Interviewer: The target is CutA1, a divalent ion tolerance protein from Methanocella, and the binder is a nanobody.

Target sequence: MFSVVYIICRDMEEAGRIARALVEERLVACANCDVVRSVYRWGGRIEEDSEVSIVCKTTTDRVPEVVKRVKEMHSYELPCITWWSLDGGYQPYLDWVREETLPGHETKGR

Starting nanobody: QVQLQESGGGLVQPGGSLRLSCAASGFTISKATMSWVRQAPGEGREWVSDILRGTDRTFYADSVKGRFTIARDNVKNTLYLLMDSLKSDDTAVYYCARNIAPHGSRKPHEYTHWGQGTQVTVSS

A model of the two together, with the target as the first chain:
Amino acid sequence: MFSVVYIICRDMEEAGRIARALVEERLVACANCDVVRSVYRWGGRIEEDSEVSIVCKTTTDRVPEVVKRVKEMHSYELPCITWWSLDGGYQPYLDWVREETLPGHETKGR
Amino acid sequence: QVQLQESGGGLVQPGGSLRLSCAASGFTISKATMSWVRQAPGEGREWVSDILRGTDRTFYADSVKGRFTIARDNVKNTLYLLMDSLKSDDTAVYYCARNIAPHGSRKPHEYTHWGQGTQVTVSS
Repeated sequence: MFSVVYIICRDMEEAGRIARALVEERLVACANCDVVRSVYRWGGRIEEDSEVSIVCKTTTDRVPEVVKRVKEMHSYELPCITWWSLDGGYQPYLDWVREETLPGHETKGR
Repeated sequence: QVQLQESGGGLVQPGGSLRLSCAASGFTISKATMSWVRQAPGEGREWVSDILRGTDRTFYADSVKGRFTIARDNVKNTLYLLMDSLKSDDTAVYYCARNIAPHGSRKPHEYTHWGQGTQVTVSS
């Protein structure tokens, strides 16, 4: 029913641009952006970088379109775009998430 | 099958200009984040500039800001580095590079595809 979508971006400018687009297009109800320390293995080495995470709340049926839209906007060729289902939540908040992810009266030209 | 081939290097006087080219094959350059990296004699490789896929945002090392411009021509599938106001410290072999890691790192050992390089020498 509801999902959290987790995205890693290069910096706050990219994260803010993607987050704003997702909210404006009603693909997610909200997005939280935080600076994170990334630690990963690549090329036989452990690397550390500063990146920015986006944590989004949306309905599960929107997730495929969120993934497509993020991939279009993202500067990484292999971006972290992962999601998980919510087992529950504060129901008035979840009701708000559903309400804000419904298409407007005039749907975008699909 | 990805190949990168740099050209346009040469000998130039201080204050001069050069345009480097990097012809790409085996992939569409507009869909990649591309970098210029240079290596001065006896030194490690130094990141110079990025152009990001999607938005074409550009980034520059502090040492070249205001003097160098990264660009690409999607019709020719070619990356460029326009270098103005060249200094002796800019003398290096210049490489174009592509990083396919799932992070936006600029560390040389994380680049997976390199060209052969083109020599730039700034000397009076």

What is the site like?

Designer: It spans helices, strands and loops, mixing many acidic side chains with arginines and aromatic rings. The structures, and whether a change strengthens, weakens or preserves binding, are computed rather than measured. Numbering runs sequentially along each chain, without an antibody scheme.

Interviewer: What does G54N/E110M do, in the binding loops CDR2 and CDR3?

Designer: Computed binding goes up sharply, and both replacements are kept. Gly54 has no lasting contact, whereas Asn54 hydrogen-bonds to the target backbone at Glu72 and His74 and rests against Met73. Met110 still lies against the target's Tyr40 and Trp42, giving up Glu110's hydrogen bonds but removing a negative charge near the target's Glu47 and Asp49. The new bonds and reduced repulsion could both contribute; this variant cannot separate them.

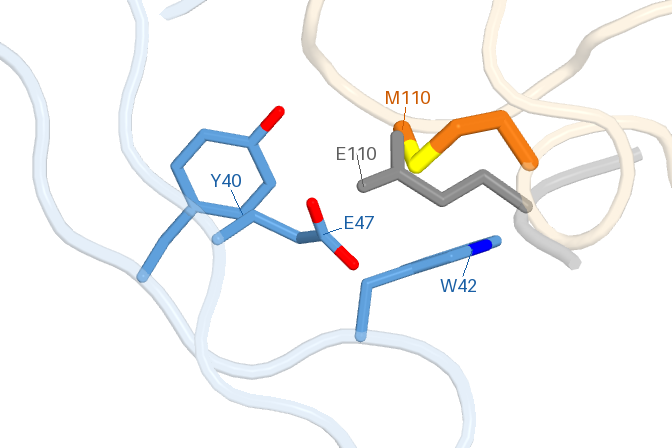
E110M beside Tyr40, Trp42 and Glu47, with the old side chain gray, the new one orange and target residues blue. The close-ups each come from a single predicted structure, whose polar contacts are dashed; the text counts only contacts that most of the models share.

Interviewer: And T55S, next door in CDR2?

Designer: It comes out ahead in the prediction and is carried forward. Thr55 presses against the target's Arg17, while serine, lacking the methyl group, only grazes it. Less bulk may let the loop settle more comfortably, though no new contact explains the gain.

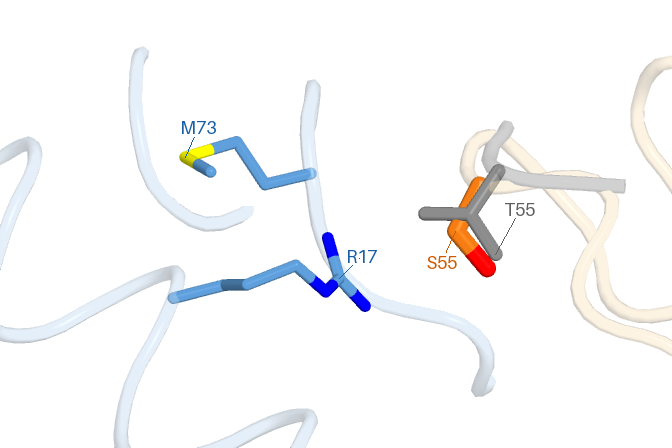
T55S with the target's Arg17 and Met73.

Interviewer: How does T33I fare in CDR1?

Designer: It is predicted to be very harmful, so threonine stays. Thr33 hydrogen-bonds to the backbone of the target's Ser75. Isoleucine sits against Ser75 and Tyr76 but has no hydroxyl, and its nonpolar contact apparently cannot make up for that bond.

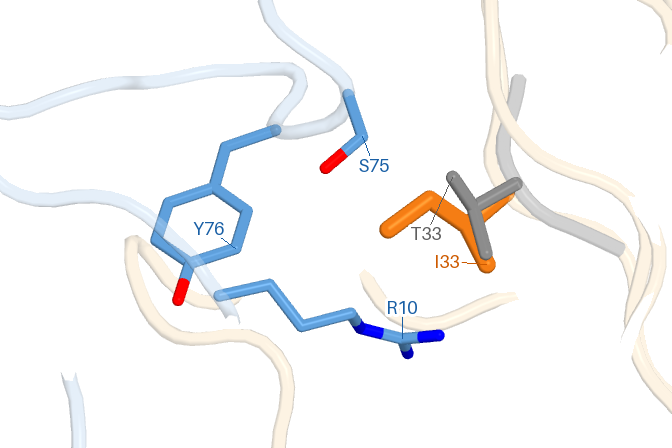
T33I with the target's Arg10, Ser75 and Tyr76.

Interviewer: What about K107Y in CDR3?

Designer: Computed binding goes down steeply, and the variant is dropped. Lys107 forms a salt bridge with the target's Glu47, whereas tyrosine only skims the acidic run of Glu47, Glu48 and Asp49. Losing a firm polar link to that patch is the likely cost.

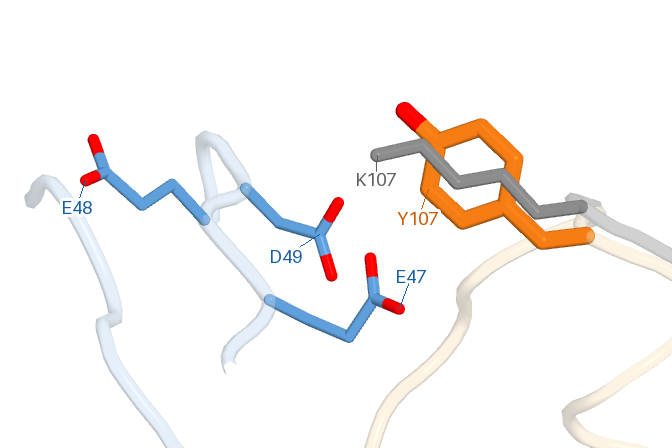
K107Y with the target's Glu47, Glu48 and Asp49.

Interviewer: And K31T in CDR1?

Designer: It is predicted to be neutral and is not adopted. Lysine and threonine alike make only glancing contact with the target's Glu77, so the charge here probably contributes little.

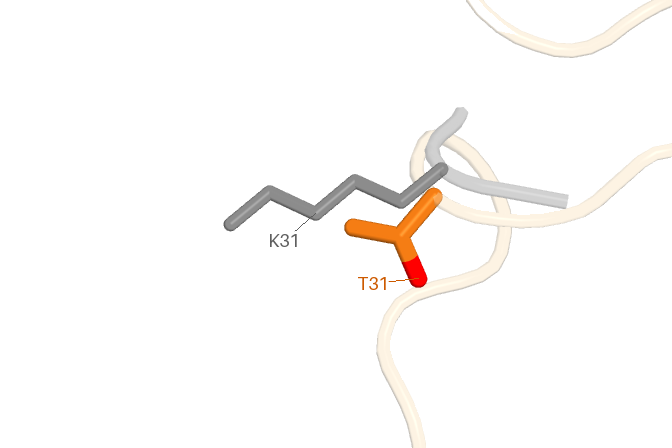
K31T, with no target residue near enough to be drawn.

Interviewer: What happens with R57Y/S105G, across CDR2 and CDR3?

Designer: The pair comes out behind in the prediction, and neither is kept. Arg57 forms a salt bridge with the target's Asp11 and leans on Glu13; tyrosine lies against Arg17 instead. Ser105 hardly reaches the target's Tyr40 and Asp49, while Gly105 hydrogen-bonds through its backbone to Tyr76. The lost charge may outweigh that bond, but this variant alone cannot assign blame.

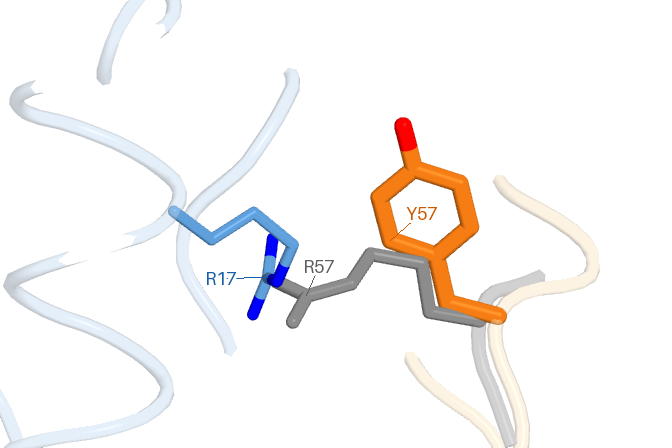
R57Y with the target's Arg17, the old binder laid onto the new pose.

Interviewer: What does L52I do in CDR2?

Designer: Computed binding holds about level, and leucine stays. Leu52 touches the target's Arg10 and Ser75, while isoleucine retains only Ser75. The binder's Arg57 loses its salt bridge to Asp11, but its Asp50 gains one to Arg10, so the rearrangements may roughly cancel.

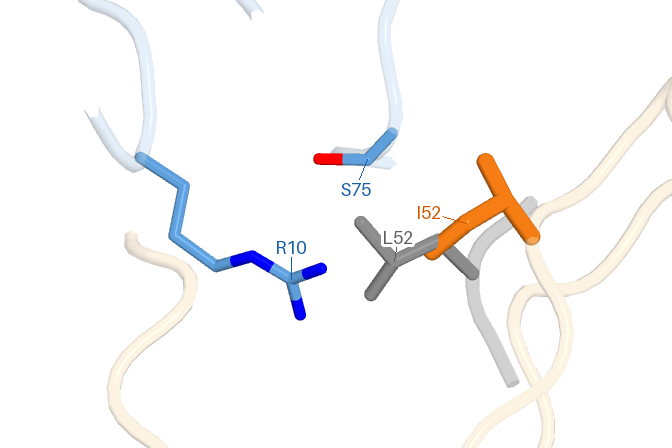
L52I with the target's Arg10 and Ser75.

Interviewer: And R98Y, at the base of CDR3?

Designer: It is predicted to be deleterious, so arginine remains. The salt bridge from Arg98 to the target's Glu77 becomes a hydrogen bond from tyrosine. That carboxylate seems better served by a positive partner than a neutral one.

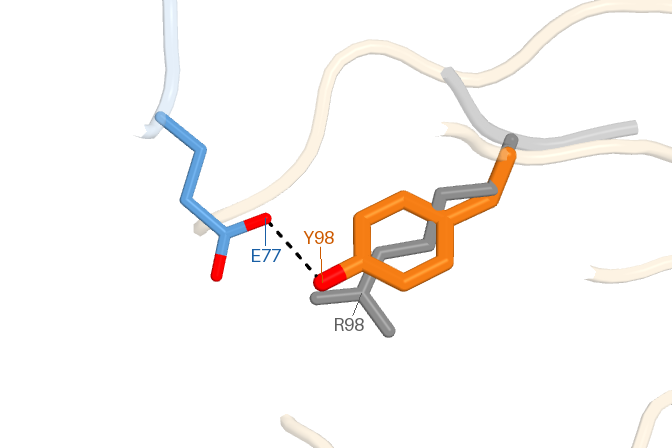
R98Y with the target's Glu77.

Interviewer: What about R57Y by itself?

Designer: In the prediction it comes out far behind the best design so far and is discarded. Tyrosine again trades the target's Asp11 and Glu13 for Arg17, and the binder's Leu52, Arg53 and Asn54 each give up some contact. Arginine may help position the whole loop. Since the paired variant suffers less, S105G appears to soften the damage, though its effect with Arg57 present is unknown.

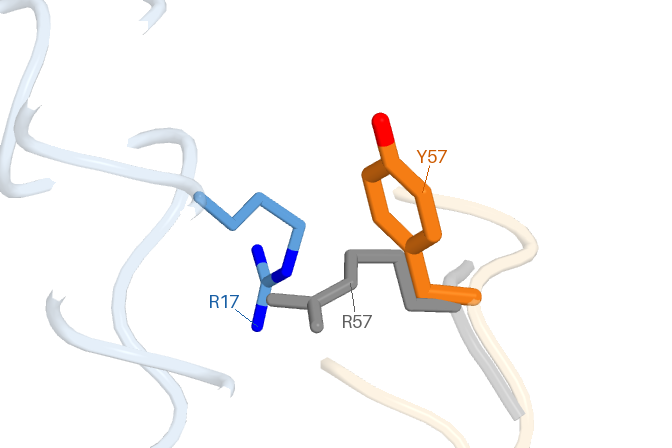
R57Y alone with the target's Arg17, the old binder laid onto the new pose.

Interviewer: How does L52W fare?

Designer: Computed binding goes down, so leucine is retained. Tryptophan keeps leucine's contacts with the target's Arg10 and Ser75 and adds Glu14, but the binder's Asn54 lets go of Met73 and His74, and its Arg57 of Asp11. Isoleucine has those same losses at no predicted cost, so the difference may lie in the ring's bulk or the absence of a compensating salt bridge from Asp50.

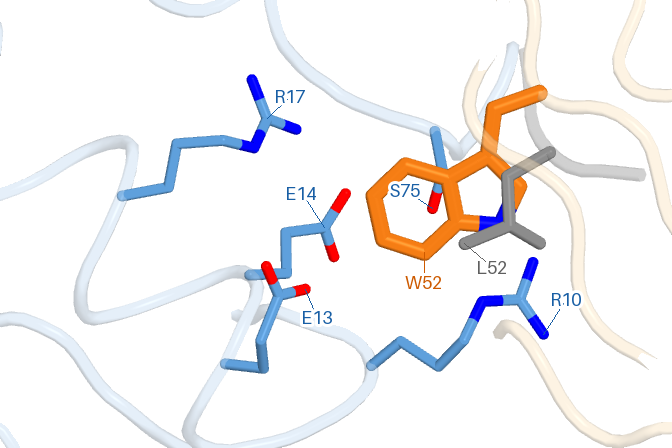
L52W with the target's Arg10, Glu13, Glu14, Arg17 and Ser75.

Interviewer: And N54Y/S55W, together in CDR2?

Designer: The pair is predicted to be strongly deleterious and is set aside. Tyr54 rests on the target's Glu72, without asparagine's hydrogen bonds to the backbone. Trp55 lies against the target's Glu14 and Arg17, where serine only brushes Arg17. Lost bonds, added bulk or both could be responsible.

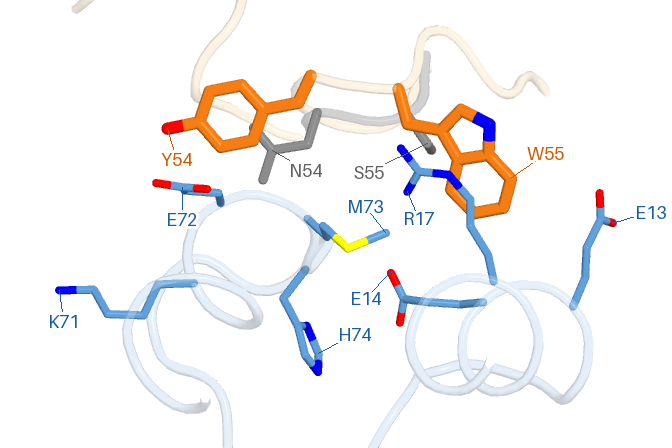
N54Y/S55W with the target's Glu13, Glu14, Arg17 and Lys71 through His74.

Interviewer: What does T33N/M110W do?

Designer: Computed binding goes down a long way, and neither is kept. Asn33 preserves threonine's hydrogen bond to the target's Ser75. Trp110 touches the target's Trp42 and Glu47 but loses methionine's contact with Tyr40, and the binder's Gly104 loses its bond to Arg10. A rigid ring may fit less well than flexible methionine, but asparagine could also contribute.

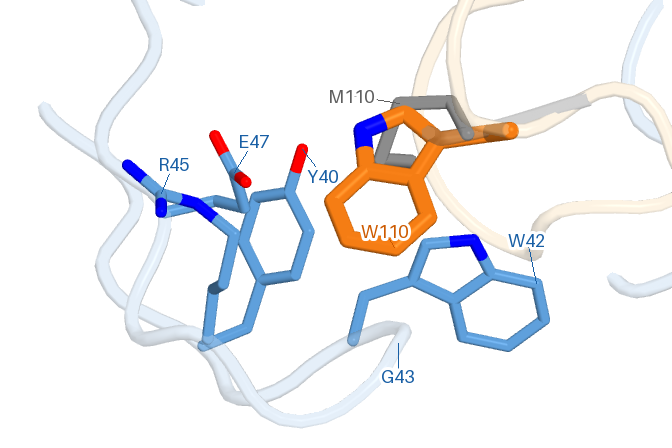
M110W with the target's Tyr40, Trp42, Gly43, Arg45 and Glu47.

Interviewer: What about D50W, at the start of CDR2?

Designer: It is predicted to be very harmful, so aspartate stays. Asp50 scarcely meets the target's Arg10, while tryptophan settles against it. The contacts do not explain the drop; perhaps the ring crowds the binder's own loops, or a negative charge near Arg10 is useful.

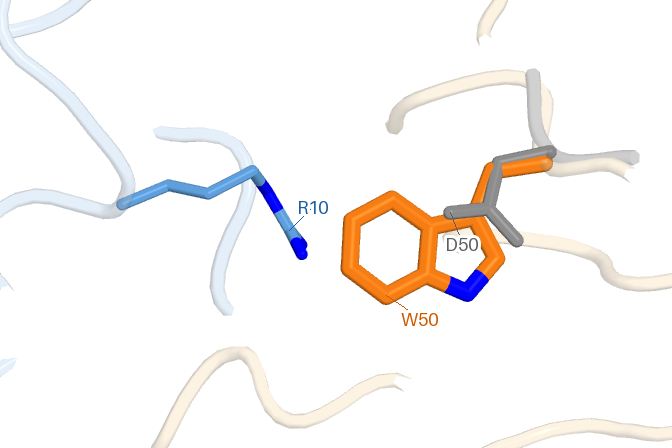
D50W with the target's Arg10.

Interviewer: And K107H?

Designer: It is predicted to be harmless, but with no clear gain, lysine remains. Histidine replaces the salt bridge to the target's Glu47 with a hydrogen bond. Taken with the tyrosine variant, this suggests that engaging Glu47 matters more than carrying a full charge.

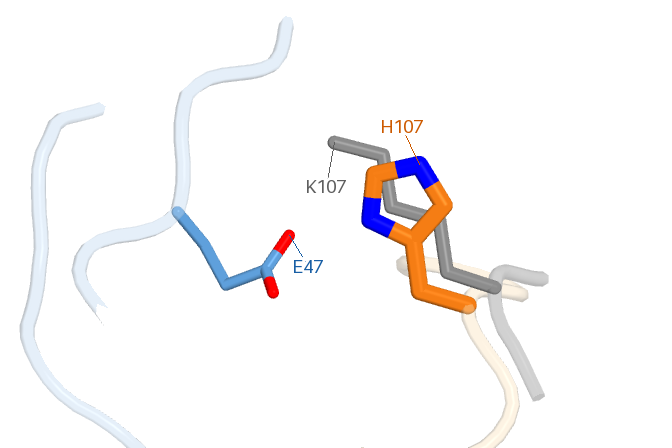
K107H with the target's Glu47.

Interviewer: How does R57Q fare?

Designer: It comes out far behind in the prediction and is dropped. Glutamine leaves the target's Asp11 and Glu13 to touch and hydrogen-bond with Arg17, while the binder's Asn54 loses its hold on Met73 and His74. As with tyrosine, a neutral side chain at Arg17 seems a poor substitute for a positive one facing the acidic residues.

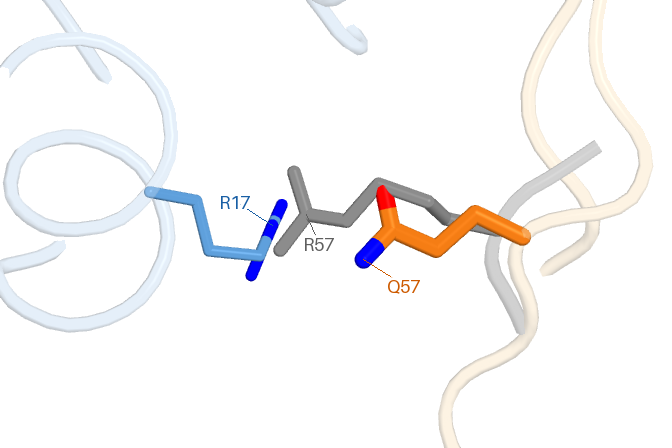
R57Q with the target's Arg17, the old binder laid onto the new pose.

Interviewer: What about A101G in CDR3?

Designer: It is predicted to be beneficial and joins the best design so far. Ala101 sits against the target's Trp42, whereas glycine only brushes Trp42, Tyr76, Glu77 and Leu78. Those contacts do not account for the gain, though glycine's small size and backbone freedom may ease the loop's fit.

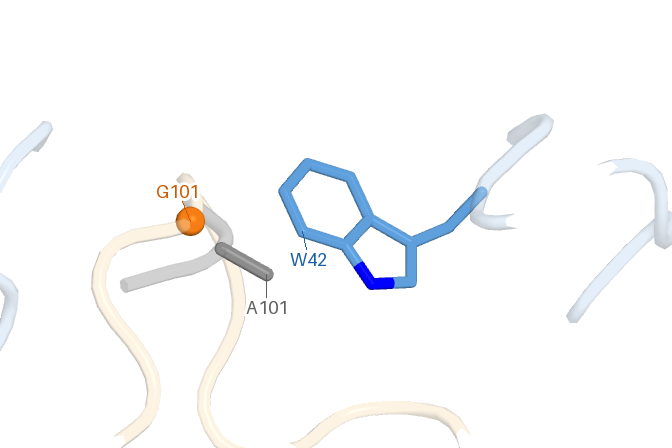
A101G with the target's Trp42.

Interviewer: And N99Q, in the same loop?

Designer: Computed binding is essentially unchanged, so asparagine stays. Asn99 lightly touches the target's Trp42 and Glu77, and glutamine only Glu77. The binder's Gly101 gains a backbone hydrogen bond to Leu78 as its Gly104 loses one to Tyr76, plausibly an even exchange.

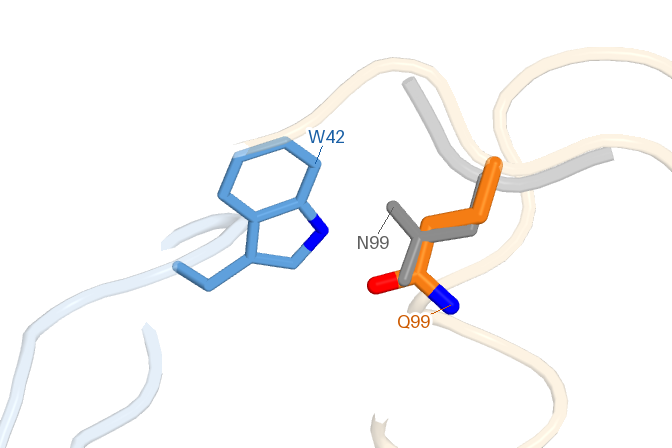
N99Q with the target's Trp42.

Interviewer: Which design is best overall?

Designer: The one carrying G54N/T55S/A101G/E110M. It comes out far ahead of the starting nanobody in the prediction, and its interface is modelled with confidence.

Final sequence: QVQLQESGGGLVQPGGSLRLSCAASGFTISKATMSWVRQAPGEGREWVSDILRNSDRTFYADSVKGRFTIARDNVKNTLYLLMDSLKSDDTAVYYCARNIGPHGSRKPHMYTHWGQGTQVTVSS

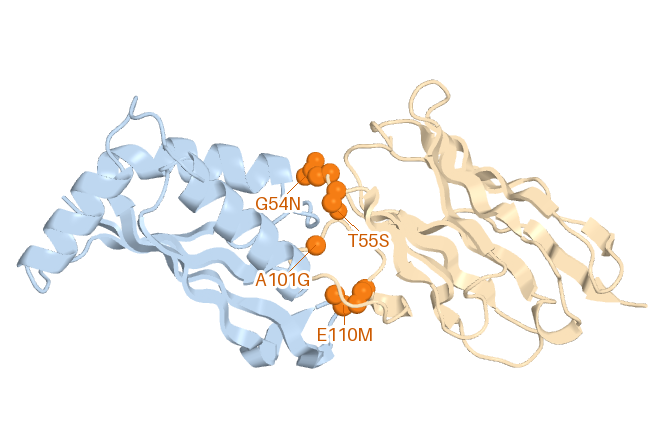
The final complex, with the target pale blue, the binder pale orange and side chains that differ from the start as orange spheres.

Interviewer: What does this target want from a binder?

Designer: The predictions favor partners for its acidic residues: the binder's Arg57 for Asp11 and Glu13, Arg98 for Glu77, and lysine or histidine at 107 for Glu47. They also favor compact polar side chains that bond to the target's backbone, with Thr33 reaching Ser75 and Asn54 reaching Lys71, Glu72 and His74.

On the aromatic patch, the binder's Met110 covers Tyr40 and Trp42 without bringing a negative charge, although its benefit is never separated from that of Asn54. The binder's Pro102, His103 and His109 also line this region, but are never varied. Small residues are preferred at 55 and 101, while 31 and 99 tolerate the replacements tried.

The predictions argue against neutralizing Arg57 or Arg98, exchanging Thr33's hydroxyl for nonpolar bulk, or placing tyrosine at 107 or tryptophan at 50 or 52. On this surface they favor matched charges and well-placed hydrogen bonds over extra contact from large rings.